Mutating a minibinder against a Bacteroides Arm DNA-binding domain-containing protein

Target, an Arm DNA-binding domain-containing protein from Bacteroides: MISSVQCNFANKKELIMNELKVTFYLKKNEERADGTMPILGRIRIGKSMVQFSTKVYTIPSLWDVKSGRAVGKSKPAAATNKELDRISLDIHSACKD

Starting minibinder: QNSFQKEISRALQEQNNDEKGGKRAIKRLKKIAKKAKKEEKKEKDKEKSEEFKEIKKLALIAVKVLLKQNGLEEEYREEIKEIEKLAQ

Here is the predicted structure of the unmutated complex.
């Protein structure tokens, strides 16, 4: 799923430099007692980026590093991805103004 | 990664997931946006000026994320308008 949305400050000629991107990854060495790990988010605009806590947790074996998503057909994987999609949409809506 | 990017990330990661922590982080983020705007105004290098514009946008997004996470959106309606103007 691609979360590329034009920000209010961008015009057509500058889309590449000002495109808002949201990606997700697991924070290493933060496994909880139940075996889940926290998912962090990264927000990038142009050359600048910041990181935030999504407050979403997943089992590491369900996580695919390349896609930045949980994989498989399990209910936990689907629930994780649904929440990450919601977060991504909220962030893109925040940029829209 | 410049110091503003690290400051924003720290504000987003160091909150205690409570209302008080969220409010402190929002105050810090507003100060970061003000500082980035000041640096943008005096910066003559196009690329560096553009980076400060990006920082202002990231600070605004960070504030909106924290407001939603802490249920503070309604309380901060007017303040967010001020921060939106800073990011333009």
């Amino acid at each position: 799923m691609i979360s590329s949305v034009q920000c209010n400050f961008a015009n057509k000629k500058e889309l590449i430099m000002n495109e808002l991107k949201v990606t997700f990854y697991l924070k290493k060495n933060e496994e909880r007692a139940d075996g889940t790990m926290p998912i962090l988010g990264r927000i990038r605009i142009g050359k600048s980026m910041v990181q935030f806590s999504t407050k979403v947790y997943t089992i590491p074996s369900l996580w695919d590093v390349k896609s930045g998503r949980a994989v498989g057909k399990s209910k936990p994987a689907a629930a994780t991805n649904k929440e990450l999609d919601r977060i991504s949409l909220d962030i893109h809506s925040a940029c829209k103004d | 990664q410049n110091s503003f990017q690290k400051e924003i990330s720290r504000a987003l990661q160091e909150q205690n997931n409570d209302e008080k922590g969220g409010k402190r982080a929002i105050k810090r983020l507003k100060k970061i946006a003000k500082k980035a705007k000041k640096e943008e105004k005096k910066e003559k290098d196009k690329e560096k000026s553009e980076e400060f514009k990006e920082i202002k946008k990231l600070a605004l997004i960070a504030v909106k994320v924290l407001l939603k996470q802490n249920g503070l959106e309604e309380e901060y309606r007017e303040e967010i308008k001020e921060i939106e103007k800073l990011a333009q």

All structures and binding effects described here were predicted by computation, not measured in experiments.

The first design was p.Ser9Leu/p.Asn17Tyr. In helix 1, Ser9 had hydrogen-bonded to the backbone of target Gln51, while loop residue Asn17 bonded to target Lys55. Predicted affinity fell sharply. Leu9 only packed against Gln51, and Tyr17 found no stable partner, so losing either hydrogen bond could have been responsible.

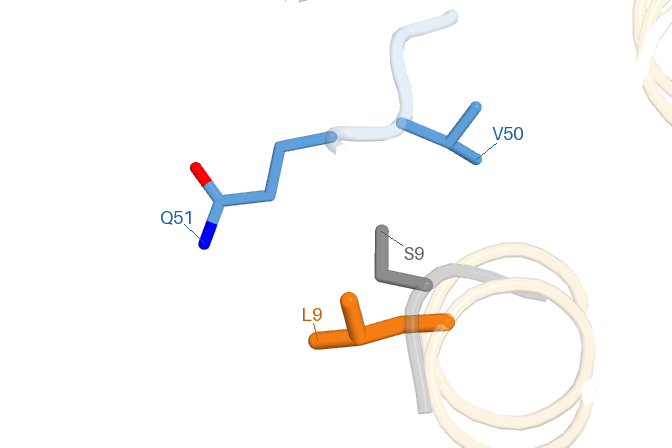
p.Ser9Leu near target Val50 and Gln51, with the old side chain gray, the new one orange and target residues blue. Here and below, any dashes link polar atoms that lie close in one sampled model; the text follows the consensus of the predictions, so the two can differ.

Again from the starting sequence, p.Ile8Trp/p.Lys64Tyr replaced a helix 1 residue resting on target Val50 and a helix 3 lysine bonded to the backbone of target Ala94. The modelled interface deteriorated greatly. Both rings kept those neighbors, but the binder shifted and lost its hydrogen bonds at Ala94, Met49 and Gln51 of the target, perhaps to accommodate the bulk.

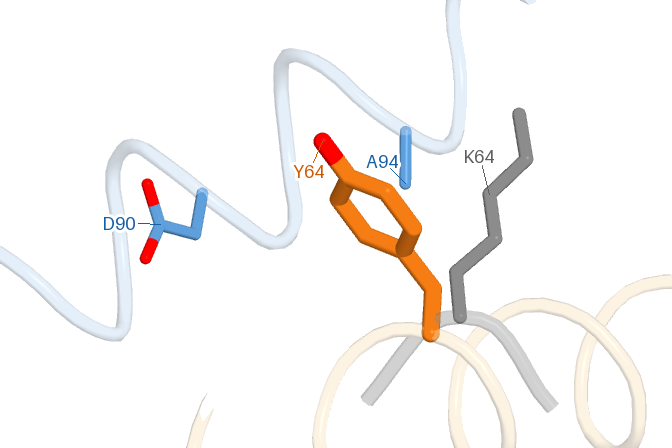
p.Lys64Tyr with target Asp90 and Ala94.

p.Ser9Trp/p.Lys68Asn revisited the serine at target Gln51 and changed helix 3's Lys68, which had formed a salt bridge with target Asp90 near the like-charged target Arg86. It ranked far lower than the start. Asn68 bonded to Arg86 instead. Trp9, like leucine, could not supply serine's hydrogen bond, a possible common cause.

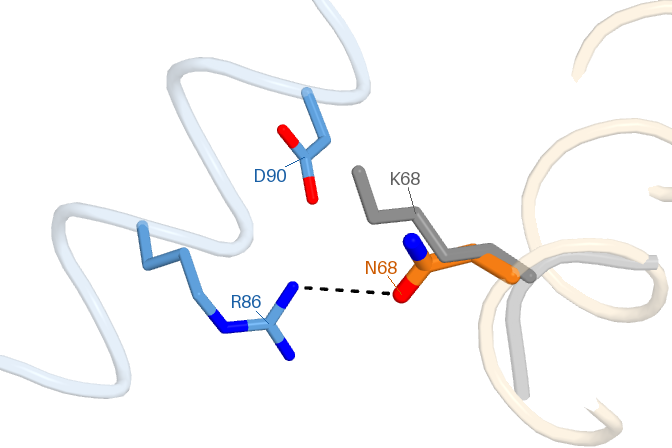
p.Lys68Asn with target Arg86 and Asp90.

In p.Leu60His/p.Glu84Arg, the outgoing helix 3 leucine had no lasting target contact, and the helix 4 glutamate grazed target Asp97. Predicted affinity rose, making this the best design so far, and both mutations were kept. Arg84 packed against Asp97, binder Lys64 gained a salt bridge to it, and His60 brushed target Ala94. Positive charge probably suited this acidic spot, although neither mutation was tested alone.

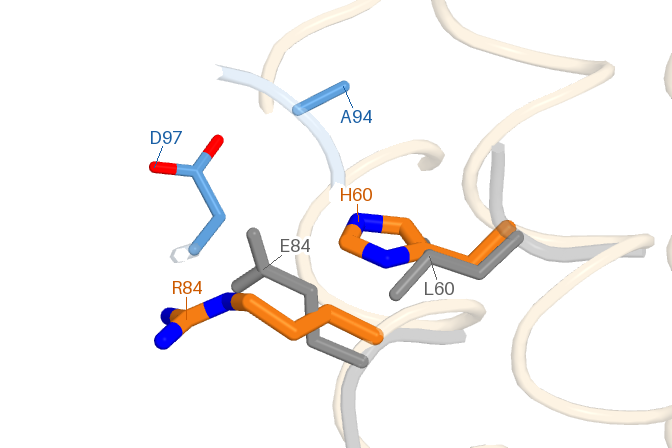
p.Glu84Arg and p.Leu60His with target Ala94 and Asp97.

Next, p.Leu12Tyr/p.Lys57His altered a helix 1 leucine lying against target Phe52 and a helix 3 lysine at the edge of target Ile45. The pair was expected to reduce affinity greatly. Tyr12 added target Ile43 and His57 reached target Phe9, but binder Gln13 left target Gln51 and Phe52. The larger ring at position 12 may have disturbed helix 1.

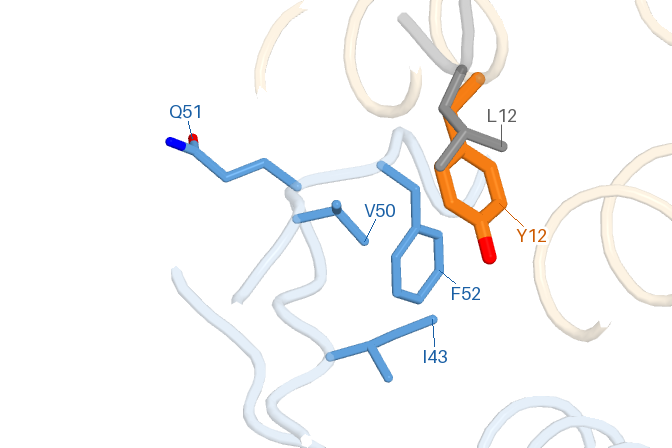
p.Leu12Tyr among target Ile43, Val50, Gln51 and Phe52.

p.Lys34Arg/p.Glu54Gln paired a helix 2 position away from the target with helix 3's Glu54, which had packed along target Ile45, Gly46 and Ser48 and hydrogen-bonded to target Lys47 and Ser48. The ranking barely moved, and neither mutation was kept. Arg34 made no steady contact, while Gln54 retained Ile45 and the Ser48 bonds, suggesting that the charge was dispensable.

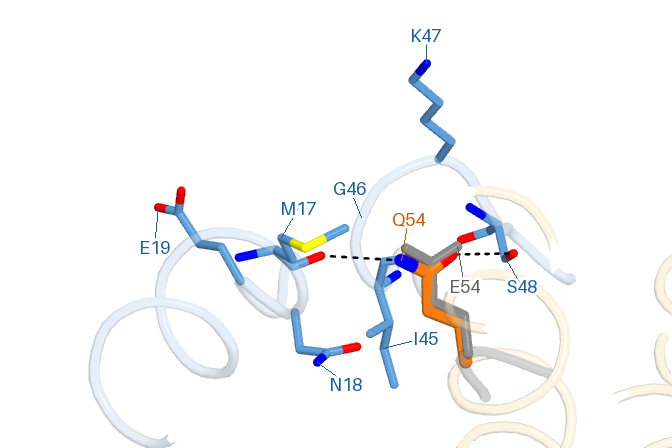
p.Glu54Gln beside target Ile45, Gly46, Lys47 and Ser48.

The same glutamate changed in p.Glu54Leu/p.Ile55Leu, along with its neighbor, which had just brushed target Ser48. Predicted affinity was lower than for the best design so far. Leu55 sat much as isoleucine had, whereas Leu54 packed on target Asn18 and Ile45 without hydrogen bonds. A purely nonpolar group may have been a poor match for this loop edge.

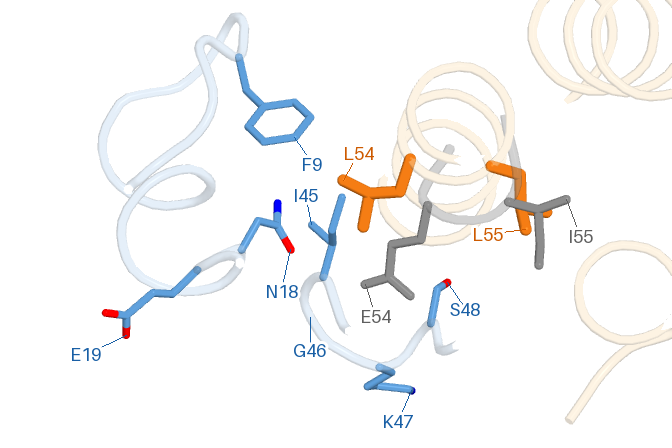
p.Glu54Leu and p.Ile55Leu near target Asn18, Ile45 and Ser48.

p.Gln5Glu/p.Val65Ile changed helix 1's Gln5, which had touched target Ser48 and bonded to the backbone of target Met49, and helix 3's Val65, which had rested on target Ile91. The modelled interface improved, and both mutations were carried forward in the new best design so far. Glu5 preserved the glutamine's contacts, Ile65 also reached target Phe52, and binder Arg84 formed a salt bridge with target Asp97. Isoleucine's extra carbon plausibly filled hydrophobic space, but the credit could not be divided.

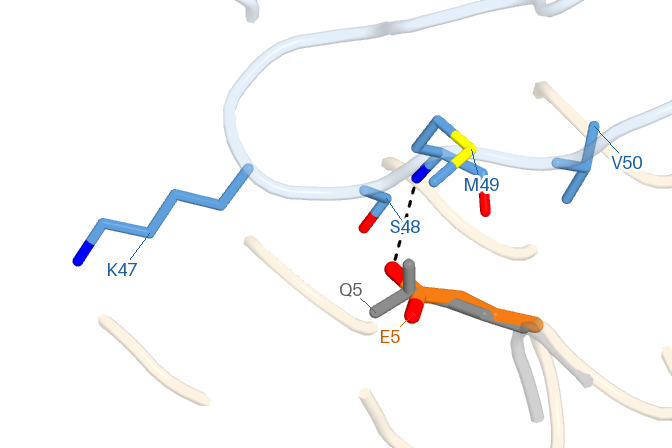
p.Gln5Glu beside target Lys47, Ser48, Met49 and Val50.

In p.Gln15Lys/p.Glu50Gln, loop residue Gln15 had only skimmed target Lys55, and helix 3's Glu50 target Met17. Predicted affinity was essentially unchanged, so both were left behind. Lys15 had no regular partner and Gln50 grazed target Ile16 and Asn18, so these positions seemed peripheral.

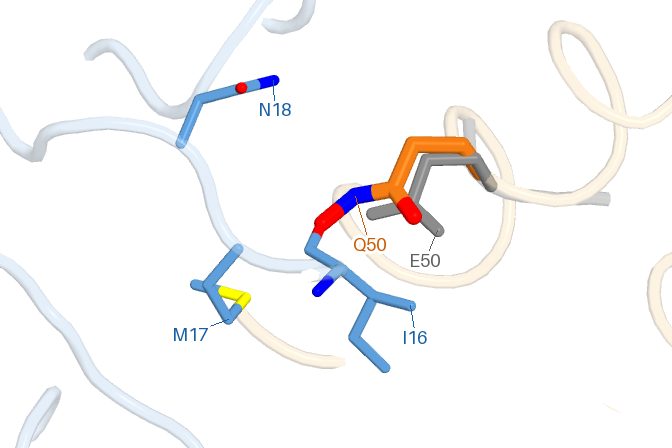
p.Glu50Gln near target Ile16, Met17 and Asn18.

Within helix 3, p.His60Phe/p.Ile61Thr replaced a histidine lightly touching target Ala94 and Asp97 and an isoleucine packed against target Ile91, Ala94 and Cys95. This ranked lower than the best design so far. Phe60 leaned on Asp97, but Thr61 scarcely reached its neighbors, and binder Ile65 lost target Phe52. The smaller, polar threonine probably underfilled a hydrophobic patch.

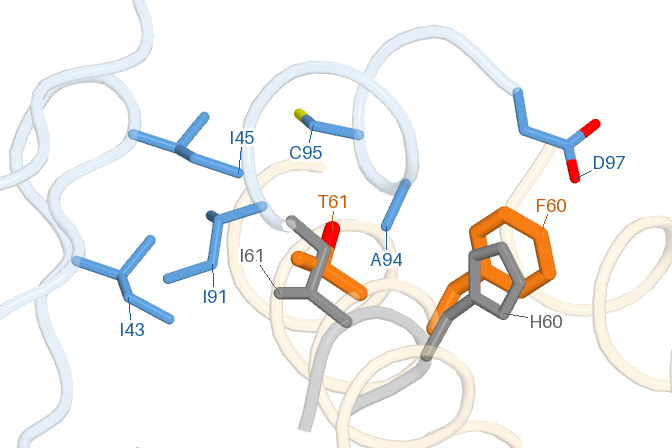
p.Ile61Thr and p.His60Phe with target Ile91, Ala94, Cys95 and Asp97.

p.Glu54Asp/p.Ile61Val shortened both the glutamate at target Lys47 and Ser48 and the isoleucine on that patch. Predicted affinity fell. Asp54 kept only target Ile45, Val61 kept only target Cys95, and binder Ile65 again left target Phe52. Either side chain may have lacked the necessary reach.

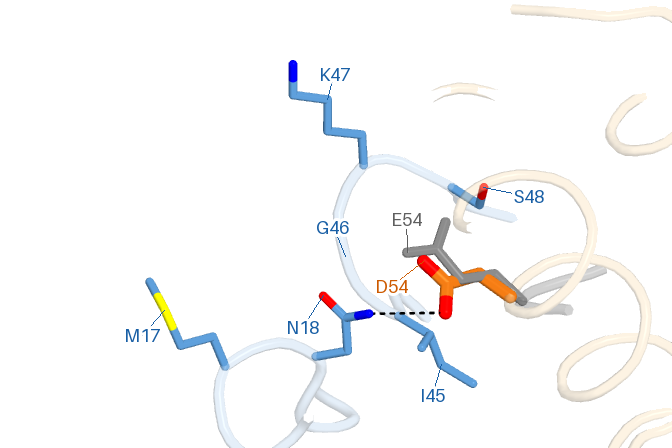
p.Glu54Asp near target Ile45, Gly46, Lys47 and Ser48.

With p.Glu5Trp/p.Gln69Ser, two backbone-binding residues changed: Glu5 had bonded to target Met49, and helix 3's Gln69 to target Ser53 while lying against target Lys55. The modelled interface deteriorated markedly. Trp5 barely met target Met49 and Val50, and Ser69 only grazed Lys55. Both hydrogen bonds disappeared, suggesting that these sites needed long, flexible polar groups.

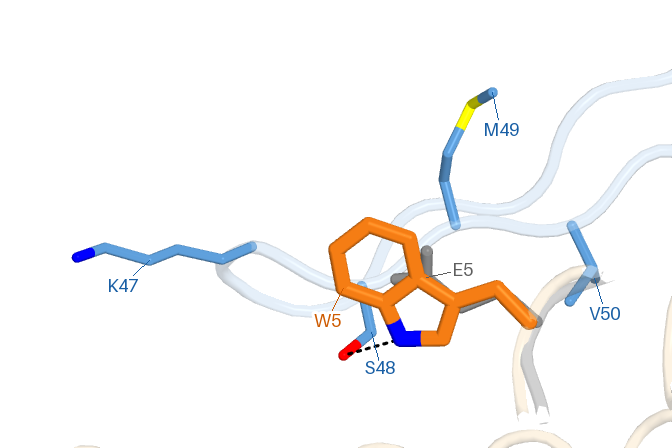
p.Glu5Trp beside target Ser48, Met49 and Val50.

p.Leu12Gln/p.Leu58Phe exchanged the leucine on target Phe52 and a helix 3 leucine nestled among target Ile43, Ile45, Ser48 and Val50. Predicted affinity was much lower. Gln12 gained a backbone hydrogen bond to target Ser53 and Phe58 added target Met49, although binder Glu54 lost its bond to target Lys47. The contacts did not clearly explain so large a drop; leucine may simply have fitted these sites better.

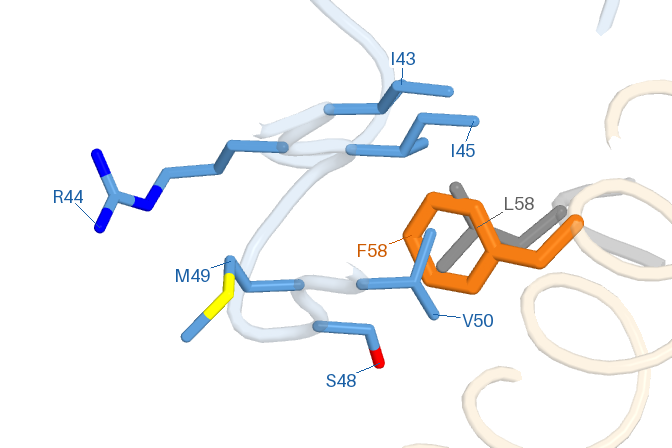
p.Leu58Phe among target Ile43, Ile45, Ser48, Met49 and Val50.

p.Glu50Ile/p.Glu54Thr removed the glutamate grazing target Met17 and the one bonded to target Lys47 and Ser48. It ranked about level with the best design so far and was not adopted. Ile50 packed on target Glu14, while Thr54 kept target Ile45 and hydrogen-bonded to target Asn18. These new contacts may have offset the lost bonds.

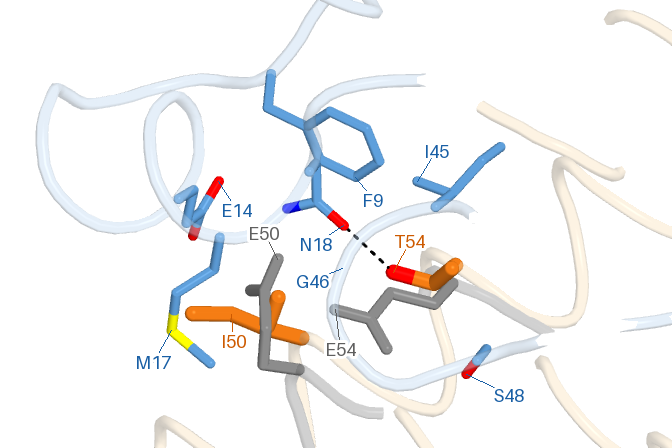
p.Glu54Thr and p.Glu50Ile near target Glu14, Asn18, Ile45 and Ser48.

In p.Glu14Asp/p.Leu58Lys, the original loop glutamate had barely reached target Lys55, while Leu58 had lain against target Ile43, Ile45 and Val50. Predicted affinity dropped steeply. The binder could no longer be placed reliably, so no new contacts could be assigned. Burying a charge in that hydrophobic cluster was the likely problem.

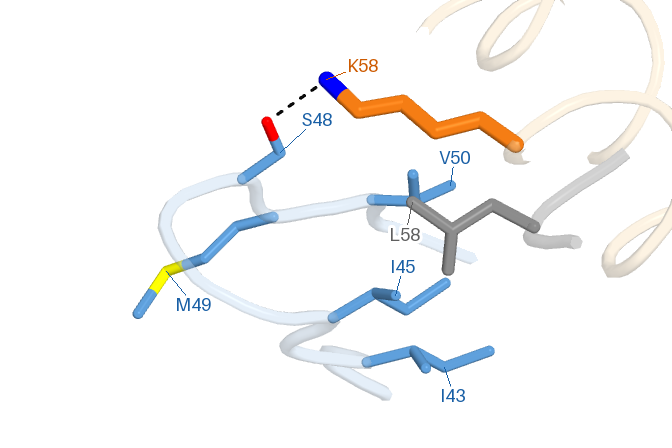
p.Leu58Lys with target Ile43, Ile45, Ser48, Met49 and Val50.

p.Glu14Asp/p.Lys68Ala combined the same loop mutation with removal of the lysine near target Asp90 and Arg86. Predicted affinity held roughly steady, and neither mutation was retained. Neither new residue kept a stable target contact. Lys68's attraction to Asp90 may have been cancelled by repulsion from Arg86. This tolerance also pointed to p.Leu58Lys and p.Ser9Trp as the likelier causes of their designs' losses.

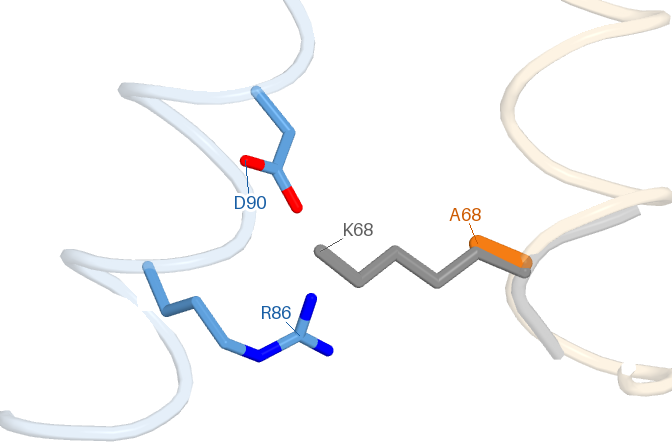
p.Lys68Ala with target Arg86 and Asp90.

The best design overall was p.Gln5Glu/p.Leu60His/p.Val65Ile/p.Glu84Arg, which ranked higher than the start and had a confidently predicted interface.

Final minibinder: QNSFEKEISRALQEQNNDEKGGKRAIKRLKKIAKKAKKEEKKEKDKEKSEEFKEIKKLAHIAVKILLKQNGLEEEYREEIKEIRKLAQ

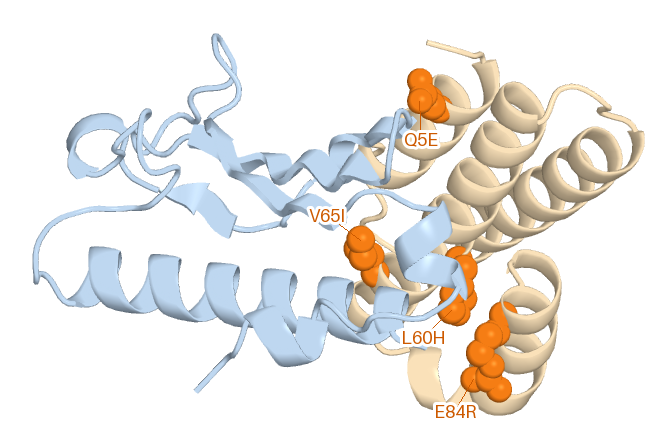
The final complex, with the target pale blue, the binder pale orange and side chains that differ from the start as orange spheres.

For this target, the predictions favored a core of medium-sized aliphatic side chains: binder Ile8 on target Val50, Leu12 on target Phe52, Leu58 among target Ile43, Ile45 and Val50, and Ile61 and Ile65 around target Ile91. Around that core, they favored polar residues reaching the target backbone, with binder Glu5 at Met49, Ser9 at Gln51 and Gln69 at Ser53, and positive charges from binder Lys64 and Arg84 near target Asp97. Binder position 54 accepted glutamate, glutamine or threonine, each able to hydrogen-bond there, while positions 14, 15, 34, 50 and 68 appeared tolerant.

Because mutations came in pairs, these preferences remained inferences. The predictions argued against aromatic rings at binder positions 5, 8, 9, 12, 58 and 64, against shrinking Ile61 or giving up backbone hydrogen bonds along helix 1, and especially against a charge in place of Leu58.